# Mutating a minibinder against a Thermoactinomycetaceae PIN domain-containing protein

The starting design was a 63-residue minibinder that laid two helices and their connecting loop against its target, a PIN domain-containing protein from Thermoactinomycetaceae. All structures and binding effects described here were computed, and none was measured in a laboratory.

Target sequence: MEIFLEINRRGKFPNKEQLVKAMWEQDVNISISTFNLPLWKCDTFTLSWDKWLDDRRWSGLVGSKVNINFYLESDEDLEDRQIKLAYKQMMIEVENPVLLVDKKAVYQAAILIADRCDGVISLNQRDWLSIDEFKQVVEETLGFTFKEAAEVSLKEAKRG

Starting binder sequence: PLDQFDPANLTKEDRRLLRSLYDAAPDAAYERWEREHPGEEFDFTPAENALLDRIEAIYDANL

This is the structural model for those sequences.
Amino acid sequence: MEIFLEINRRGKFPNKEQLVKAMWEQDVNISISTFNLPLWKCDTFTLSWDKWLDDRRWSGLVGSKVNINFYLESDEDLEDRQIKLAYKQMMIEVENPVLLVDKKAVYQAAILIADRCDGVISLNQRDWLSIDEFKQVVEETLGFTFKEAAEVSLKEAKRG
Amino acid sequence: PLDQFDPANLTKEDRRLLRSLYDAAPDAAYERWEREHPGEEFDFTPAENALLDRIEAIYDANL
Repeated sequence: MEIFLEINRRGKFPNKEQLVKAMWEQDVNISISTFNLPLWKCDTFTLSWDKWLDDRRWSGLVGSKVNINFYLESDEDLEDRQIKLAYKQMMIEVENPVLLVDKKAVYQAAILIADRCDGVISLNQRDWLSIDEFKQVVEETLGFTFKEAAEVSLKEAKRG
Repeated sequence: PLDQFDPANLTKEDRRLLRSLYDAAPDAAYERWEREHPGEEFDFTPAENALLDRIEAIYDANL
């Protein structure tokens, strides 16, 4: 699953603690792939959740670990879109299988980043949505609490 | 220097160079910030923002 954002480069990009709180709404065992740089300076970073460390029912299941990749690289092809210089495109990626709890986390990350960086969000790089428009598009997923999404995801993982 | 750019007549090379200058400014600002405010949330100085504003004004003038 891929989510695209156009963000203001002068915006207050969230730190790890802000992202984790928004994505998972509680303390979970999250690792990060980068050191010694704030996230806004990274070309890429990854947040990883080993779900089985927080809930042993995940042990041995497909999707018991998720890697969420953030790509903040500049792309000269953005000139085709006539975007102001202050803005850049970024992408959030989650590899299959994408469980409901992982989908909820990624949507909440996109909303936080767009809110802090005056951004817009797209699922397809063609339709660029305000935060409020995006929330409407993904409202079914956002309507789950973290705990509800995690329980649904556990059932999804057990079905294979 | 920014005086070499004519906002009305930016070439593709001019836009590439302006983008390169814009991308480089945060590196210097971050180095300054880490010396002066280690562990604090990053922010640009007014002078740094003014430089970024000028580059934006040139680049964005004829989008």

The binder's first helix crossed target Arg9, Trp40 and Lys41, while its loop reached target Lys12 and Arg116. Its second helix gathered Asn49, Leu52, Asp53 and Glu56 around target Arg10, then continued past target Lys84, Leu85 and Ala86. Each variant was compared with its parent, the best design at that point. Residues belong to the binder unless marked as the target's.

## Tyr30 to Phe, Asp43 to Glu and Asn49 to Asp

This variant was expected to be a stronger binder and became the parent. In the second helix, Asp49 kept a backbone hydrogen bond to target Arg10 and turned the other hydrogen bond into a salt bridge. Phe30 preserved first-helix packing on target Pro38, Trp40 and Lys41, while Glu43 lost the loop's salt bridge to target Lys12. The added charge pairing may have helped, although no mutation was isolated.

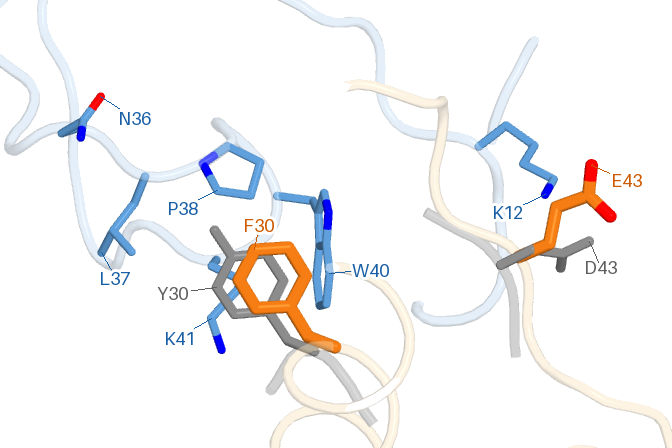
Tyr30 to Phe and Asp43 to Glu near target Lys12, Pro38, Trp40 and Lys41, with old side chains gray, new ones orange and target residues blue. Throughout, dashed lines are the polar contacts of just the one model drawn; the text goes by what most predictions agree on, which may be fewer bonds.

## Arg15 to Gln, Tyr59 to Met and Asp60 to His

A much weaker binder was expected, with no reliable placement on the target. Arg15 had made no lasting contact, but Tyr59 had rested on target Leu85, and Asp60 had lain against target Lys84 while hydrogen bonding to the Leu85 backbone. Disturbing this end of the second helix was the likelier cause.

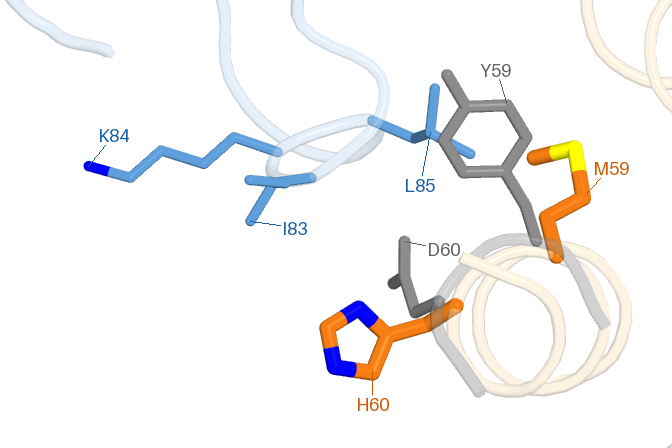
Tyr59 to Met and Asp60 to His beside target Ile83, Lys84 and Leu85.

## Leu52 to Phe, Asp53 to Gln and Asp60 to Ile

Together these gave what was expected to be a far weaker binder, and its position was uncertain. Leu52 had packed against target Arg10 and Asp53 had paired with its charge, which neutral glutamine cannot do. Isoleucine also lacks the carboxylate with which Asp60 could engage the target Leu85 backbone.

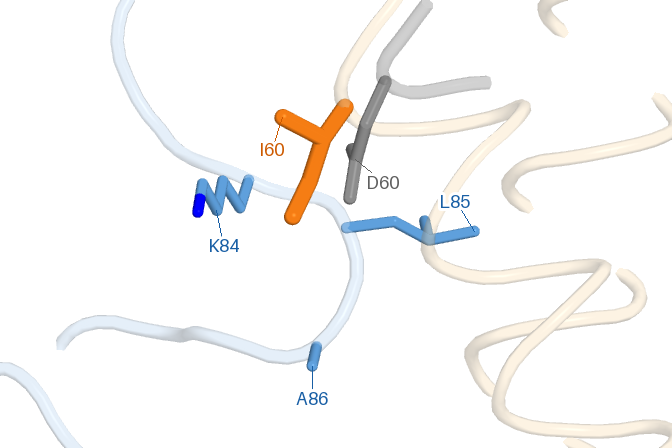
Asp60 to Ile, superimposed on the parent's pose, near target Lys84, Leu85 and Ala86.

## Leu52 to Met and Glu56 to Ala

The double mutant was expected to be a weaker binder. Met52 still lay against target Arg10, but Ala56 gave up the salt bridge to it and only grazed target Leu85, pointing to the missing acid as the probable cost.

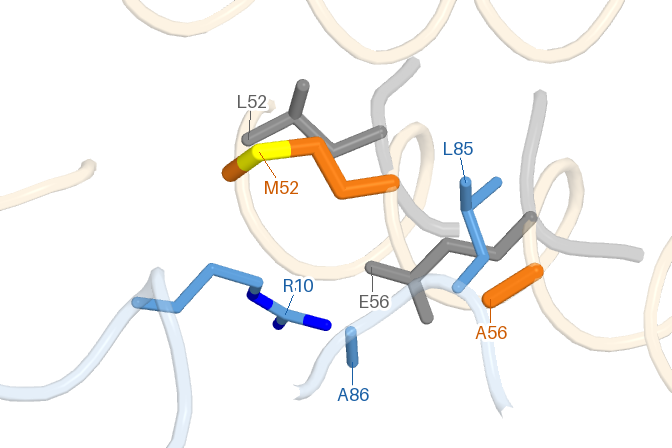
Glu56 to Ala and Leu52 to Met near target Arg10, Leu85 and Ala86.

## Phe44 to Leu and Glu56 to Asp

This pair was expected to make a much weaker binder, and no dependable pose emerged. Loop residue Phe44 had no persistent target contact in this parent. Aspartate retains charge but is shorter than glutamate, so it may have fallen short of target Arg10; Leu44 might also have unsettled the loop.

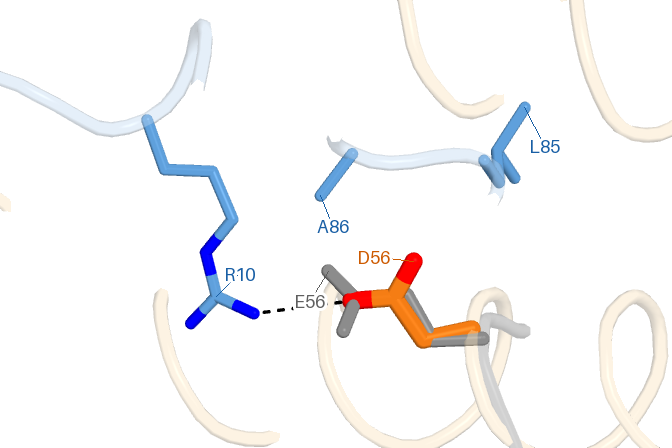
Glu56 to Asp near target Arg10, Leu85 and Ala86.

## Pro26 to Leu

Leucine was expected to give a stronger binder, and was carried forward. Pro26 had touched target Trp40, whereas Leu26 packed on target Arg9. Further along the first helix, Arg16 and Arg19 gained contact with target Glu79, and Arg19 hydrogen bonded to the target Leu78 backbone, although Phe42 lost its contacts with target Lys12 and Trp40. Leucine plausibly suited the arginine's nonpolar stem and, unlike proline, could complete the helix's backbone hydrogen bonding.

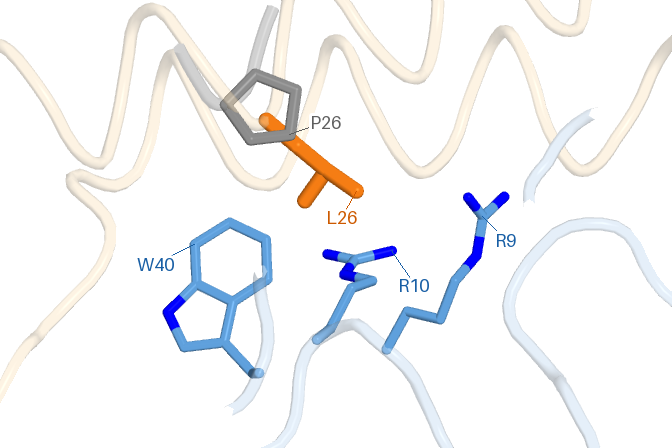
Pro26 to Leu among target Arg9, Arg10 and Trp40.

## Asp53 to Gly, Glu56 to Pro and Tyr59 to Arg

The result was expected to be a far weaker binder and could not be placed with confidence. It removed both these acids' salt bridges to target Arg10 and the aromatic ring against target Leu85. Glycine and proline may also have destabilized the second helix.

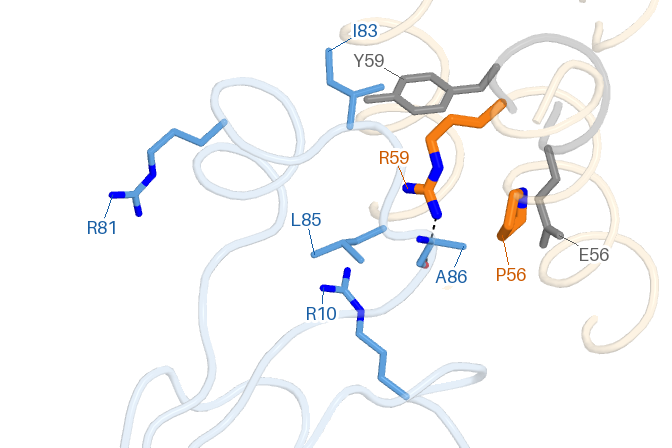
Tyr59 to Arg and Glu56 to Pro near target Arg10, Leu85 and Ala86.

## Arg19 to Glu

Reversing this charge was expected to leave binding about as strong, and the parent was retained. Glu19 still packed on target Leu85 but lost arginine's contacts with target Leu78 and Glu79, suggesting that those contributed little on balance.

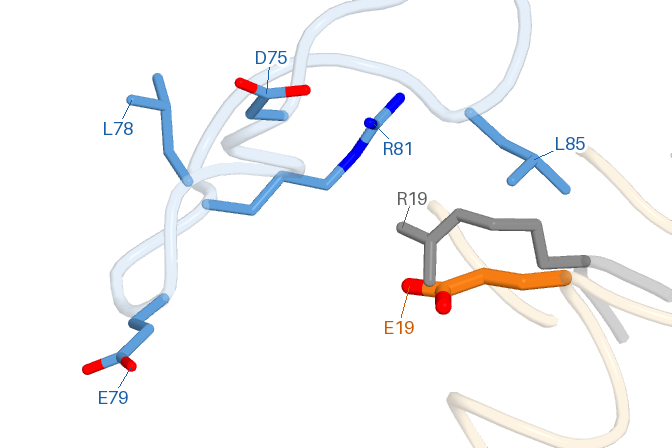
Arg19 to Glu near target Leu78, Glu79 and Leu85.

## Ser20 to Ala and Phe42 to His

Expected to be a stronger binder, this variant became the next parent. Phe42 had only brushed target Lys12; His42 packed against it and hydrogen bonded to the target Arg10 backbone, as a polar ring can. Arg19 meanwhile lost its hydrogen bond to target Leu78. Neither residue at position 20 made steady target contact, but alanine favors helices, so either mutation could have contributed.

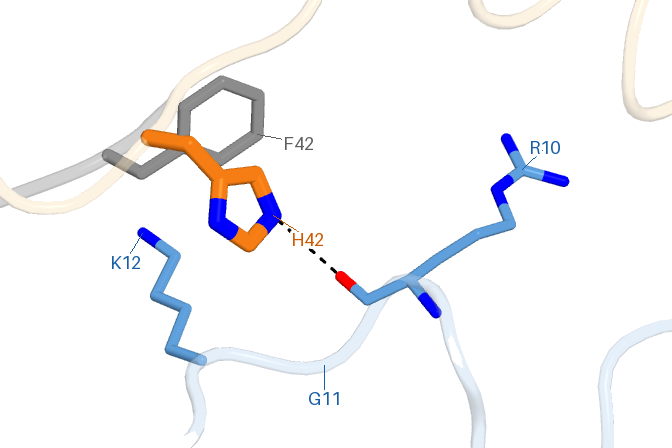
Phe42 to His beside target Arg10, Gly11 and Lys12.

## Leu26 to Met, Glu34 to Gln and Ile55 to Asp

These mutations were expected to produce a much weaker binder, with no trustworthy pose. Leu26 had packed on target Arg9, while Glu34 and Ile55 had only skirted the target. A charge at hydrophobic position 55, near target Leu85, might have disrupted packing, but the contacts did not settle the cause.

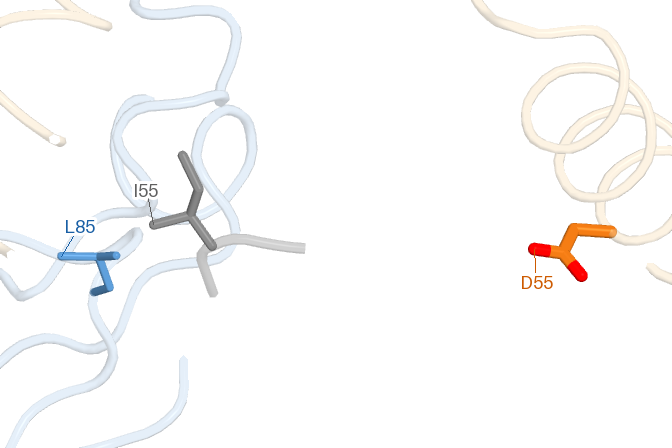
Ile55 to Asp, superimposed on the parent's pose, near target Leu85.

## Tyr22 to Gln, Asp23 to Pro and Phe30 to Val

A far weaker binder was expected here, its placement unresolved. Tyr22 had spanned target Arg9, Leu85 and Ala86, Asp23 had formed a salt bridge with that arginine, and Phe30 had covered target Trp40. Losing two rings and an acid, while inserting proline, probably undermined the first helix's binding face.

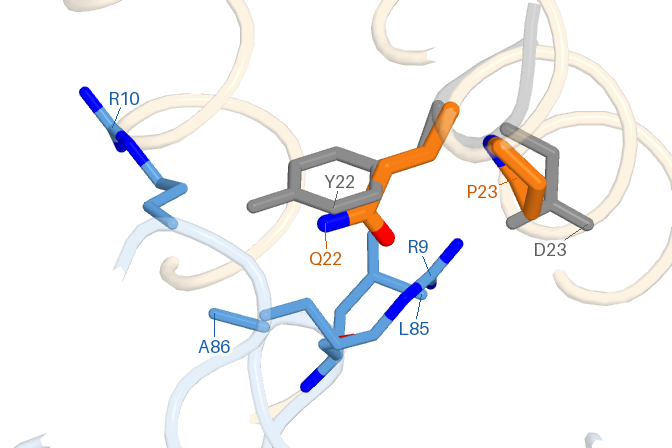
Tyr22 to Gln and Asp23 to Pro, superimposed on the parent's pose, near target Arg9, Leu85 and Ala86.

## Leu26 to Phe and Leu52 to Arg

This variant was expected to be a much weaker binder, and it docked differently. Phe26 moved from target Arg9 to target Gly11 and Trp40, while Arg52 lost leucine's packing on target Arg10. Repulsion between the two arginines may have driven the shift.

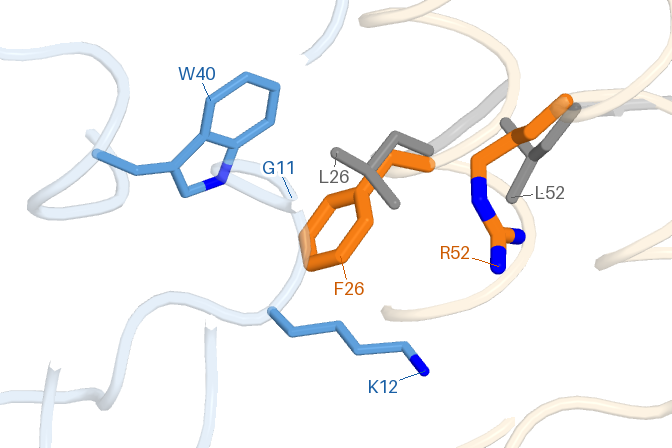
Leu26 to Phe and Leu52 to Arg near target Gly11, Lys12 and Trp40, with the parent superimposed on the new pose.

## Leu26 to Phe, Glu43 to His and Phe44 to Ser

The combination was expected to be a weaker binder. Phe26 touched target Arg9, Arg10 and Trp40, but the loop let go. In this parent Glu43 had formed a salt bridge with target Lys12 and Phe44 had packed on target Arg10; both contacts vanished, along with those of His42. These losses may have outweighed the ring's broader packing.

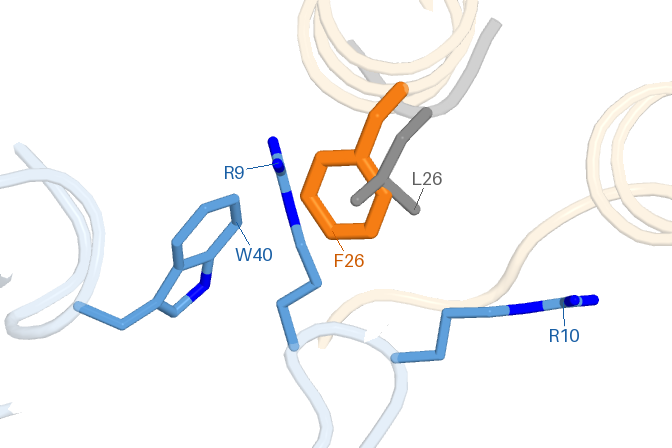
Leu26 to Phe among target Arg9, Arg10 and Trp40.

## Leu26 to Val, Glu43 to Lys and Asp60 to Glu

Here the expectation was a far weaker binder. The shorter Val26 scarcely reached target Arg9, and Lys43 replaced a salt bridge to target Lys12 with a like charge. Glu60 preserved its predecessor's contacts with target Lys84 and Leu85, making it the least obvious culprit, although Leu63 slipped off that lysine.

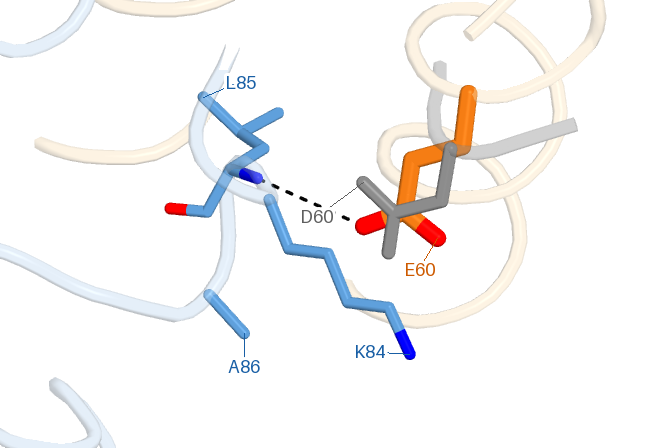
Asp60 to Glu beside target Lys84, Leu85 and Ala86.

## His42 to Asn, Phe44 to Trp and Ile55 to Val

A weaker binder was expected from this set. Val55 gained packing on target Leu85, and Asn42 stayed against target Lys12 but lost the hydrogen bond to the target Arg10 backbone. The bulkier Trp44 hardly met that arginine, and Glu43 lost its salt bridge, suggesting a poorer loop fit.

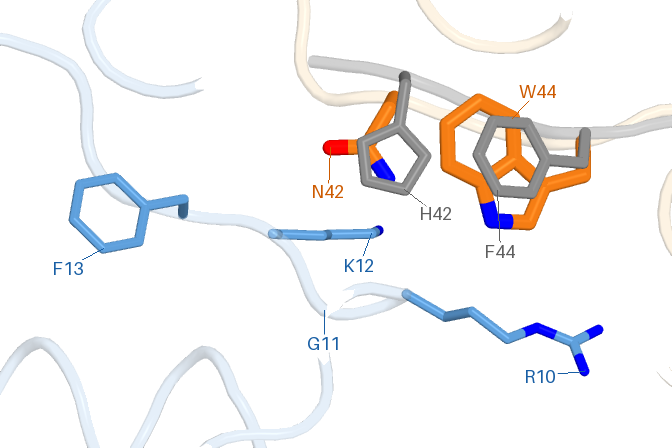
His42 to Asn and Phe44 to Trp near target Arg10, Gly11 and Lys12.

## His42 to Phe and Glu56 to Asn

This variant was expected to be a much weaker binder. Phe42 lost histidine's hydrogen bond and packing, while neutral Asn56 lost the salt bridge to target Arg10 and packing on target Ala86. Gains elsewhere, including a salt bridge from Asp27 to target Lys41, apparently did not compensate.

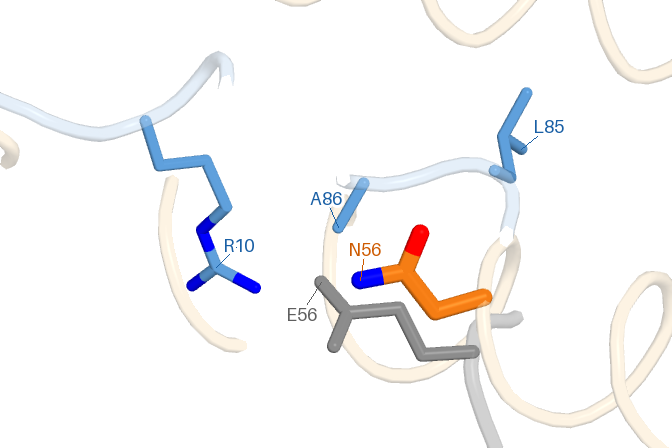
Glu56 to Asn near target Arg10, Leu85 and Ala86.

## The resulting design and the target's preferences

The best design carried Ser20 to Ala, Pro26 to Leu, Tyr30 to Phe, Phe42 to His, Asp43 to Glu and Asn49 to Asp. It had a confidently predicted interface and was expected to be a far stronger binder than the starting design.

Final binder sequence: PLDQFDPANLTKEDRRLLRALYDAALDAAFERWEREHPGEEHEFTPAEDALLDRIEAIYDANL

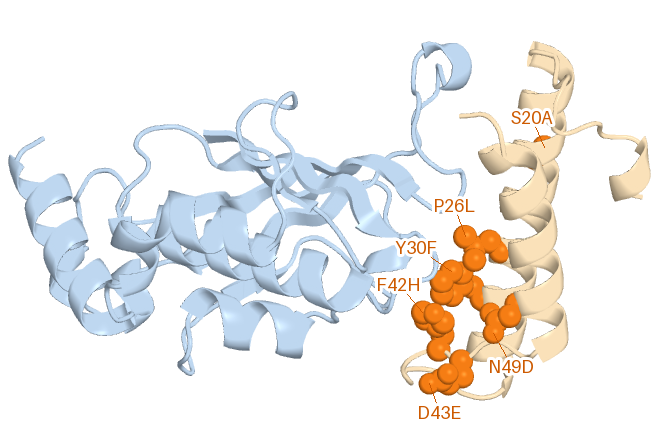
The final complex, with the target pale blue, the binder pale orange and mutated side chains as orange spheres.

The predictions favored surrounding target Arg10 with acids at positions 49, 53 and 56, packing from Leu52 and Phe44, and a backbone hydrogen bond from His42. Every variant replacing Glu56 fared worse, even with aspartate. Leucine at 26, against target Arg9, was the only gain traced to a single mutation. The favored design also paired Asp23, Glu41 and Glu43 with target Arg9, Arg116 and Lys12, respectively, and kept aromatic rings at 22 and 59 on target Leu85 and at 30 on target Trp40. An acid at 60 met the target Leu85 backbone, while position 19 tolerated either charge.

Although these changes were tested only in combinations, the predictions argued against removing the acids around target Arg10, placing positive charges at 43 or 52, putting an acid at 55, and introducing proline or glycine into the contacting helices.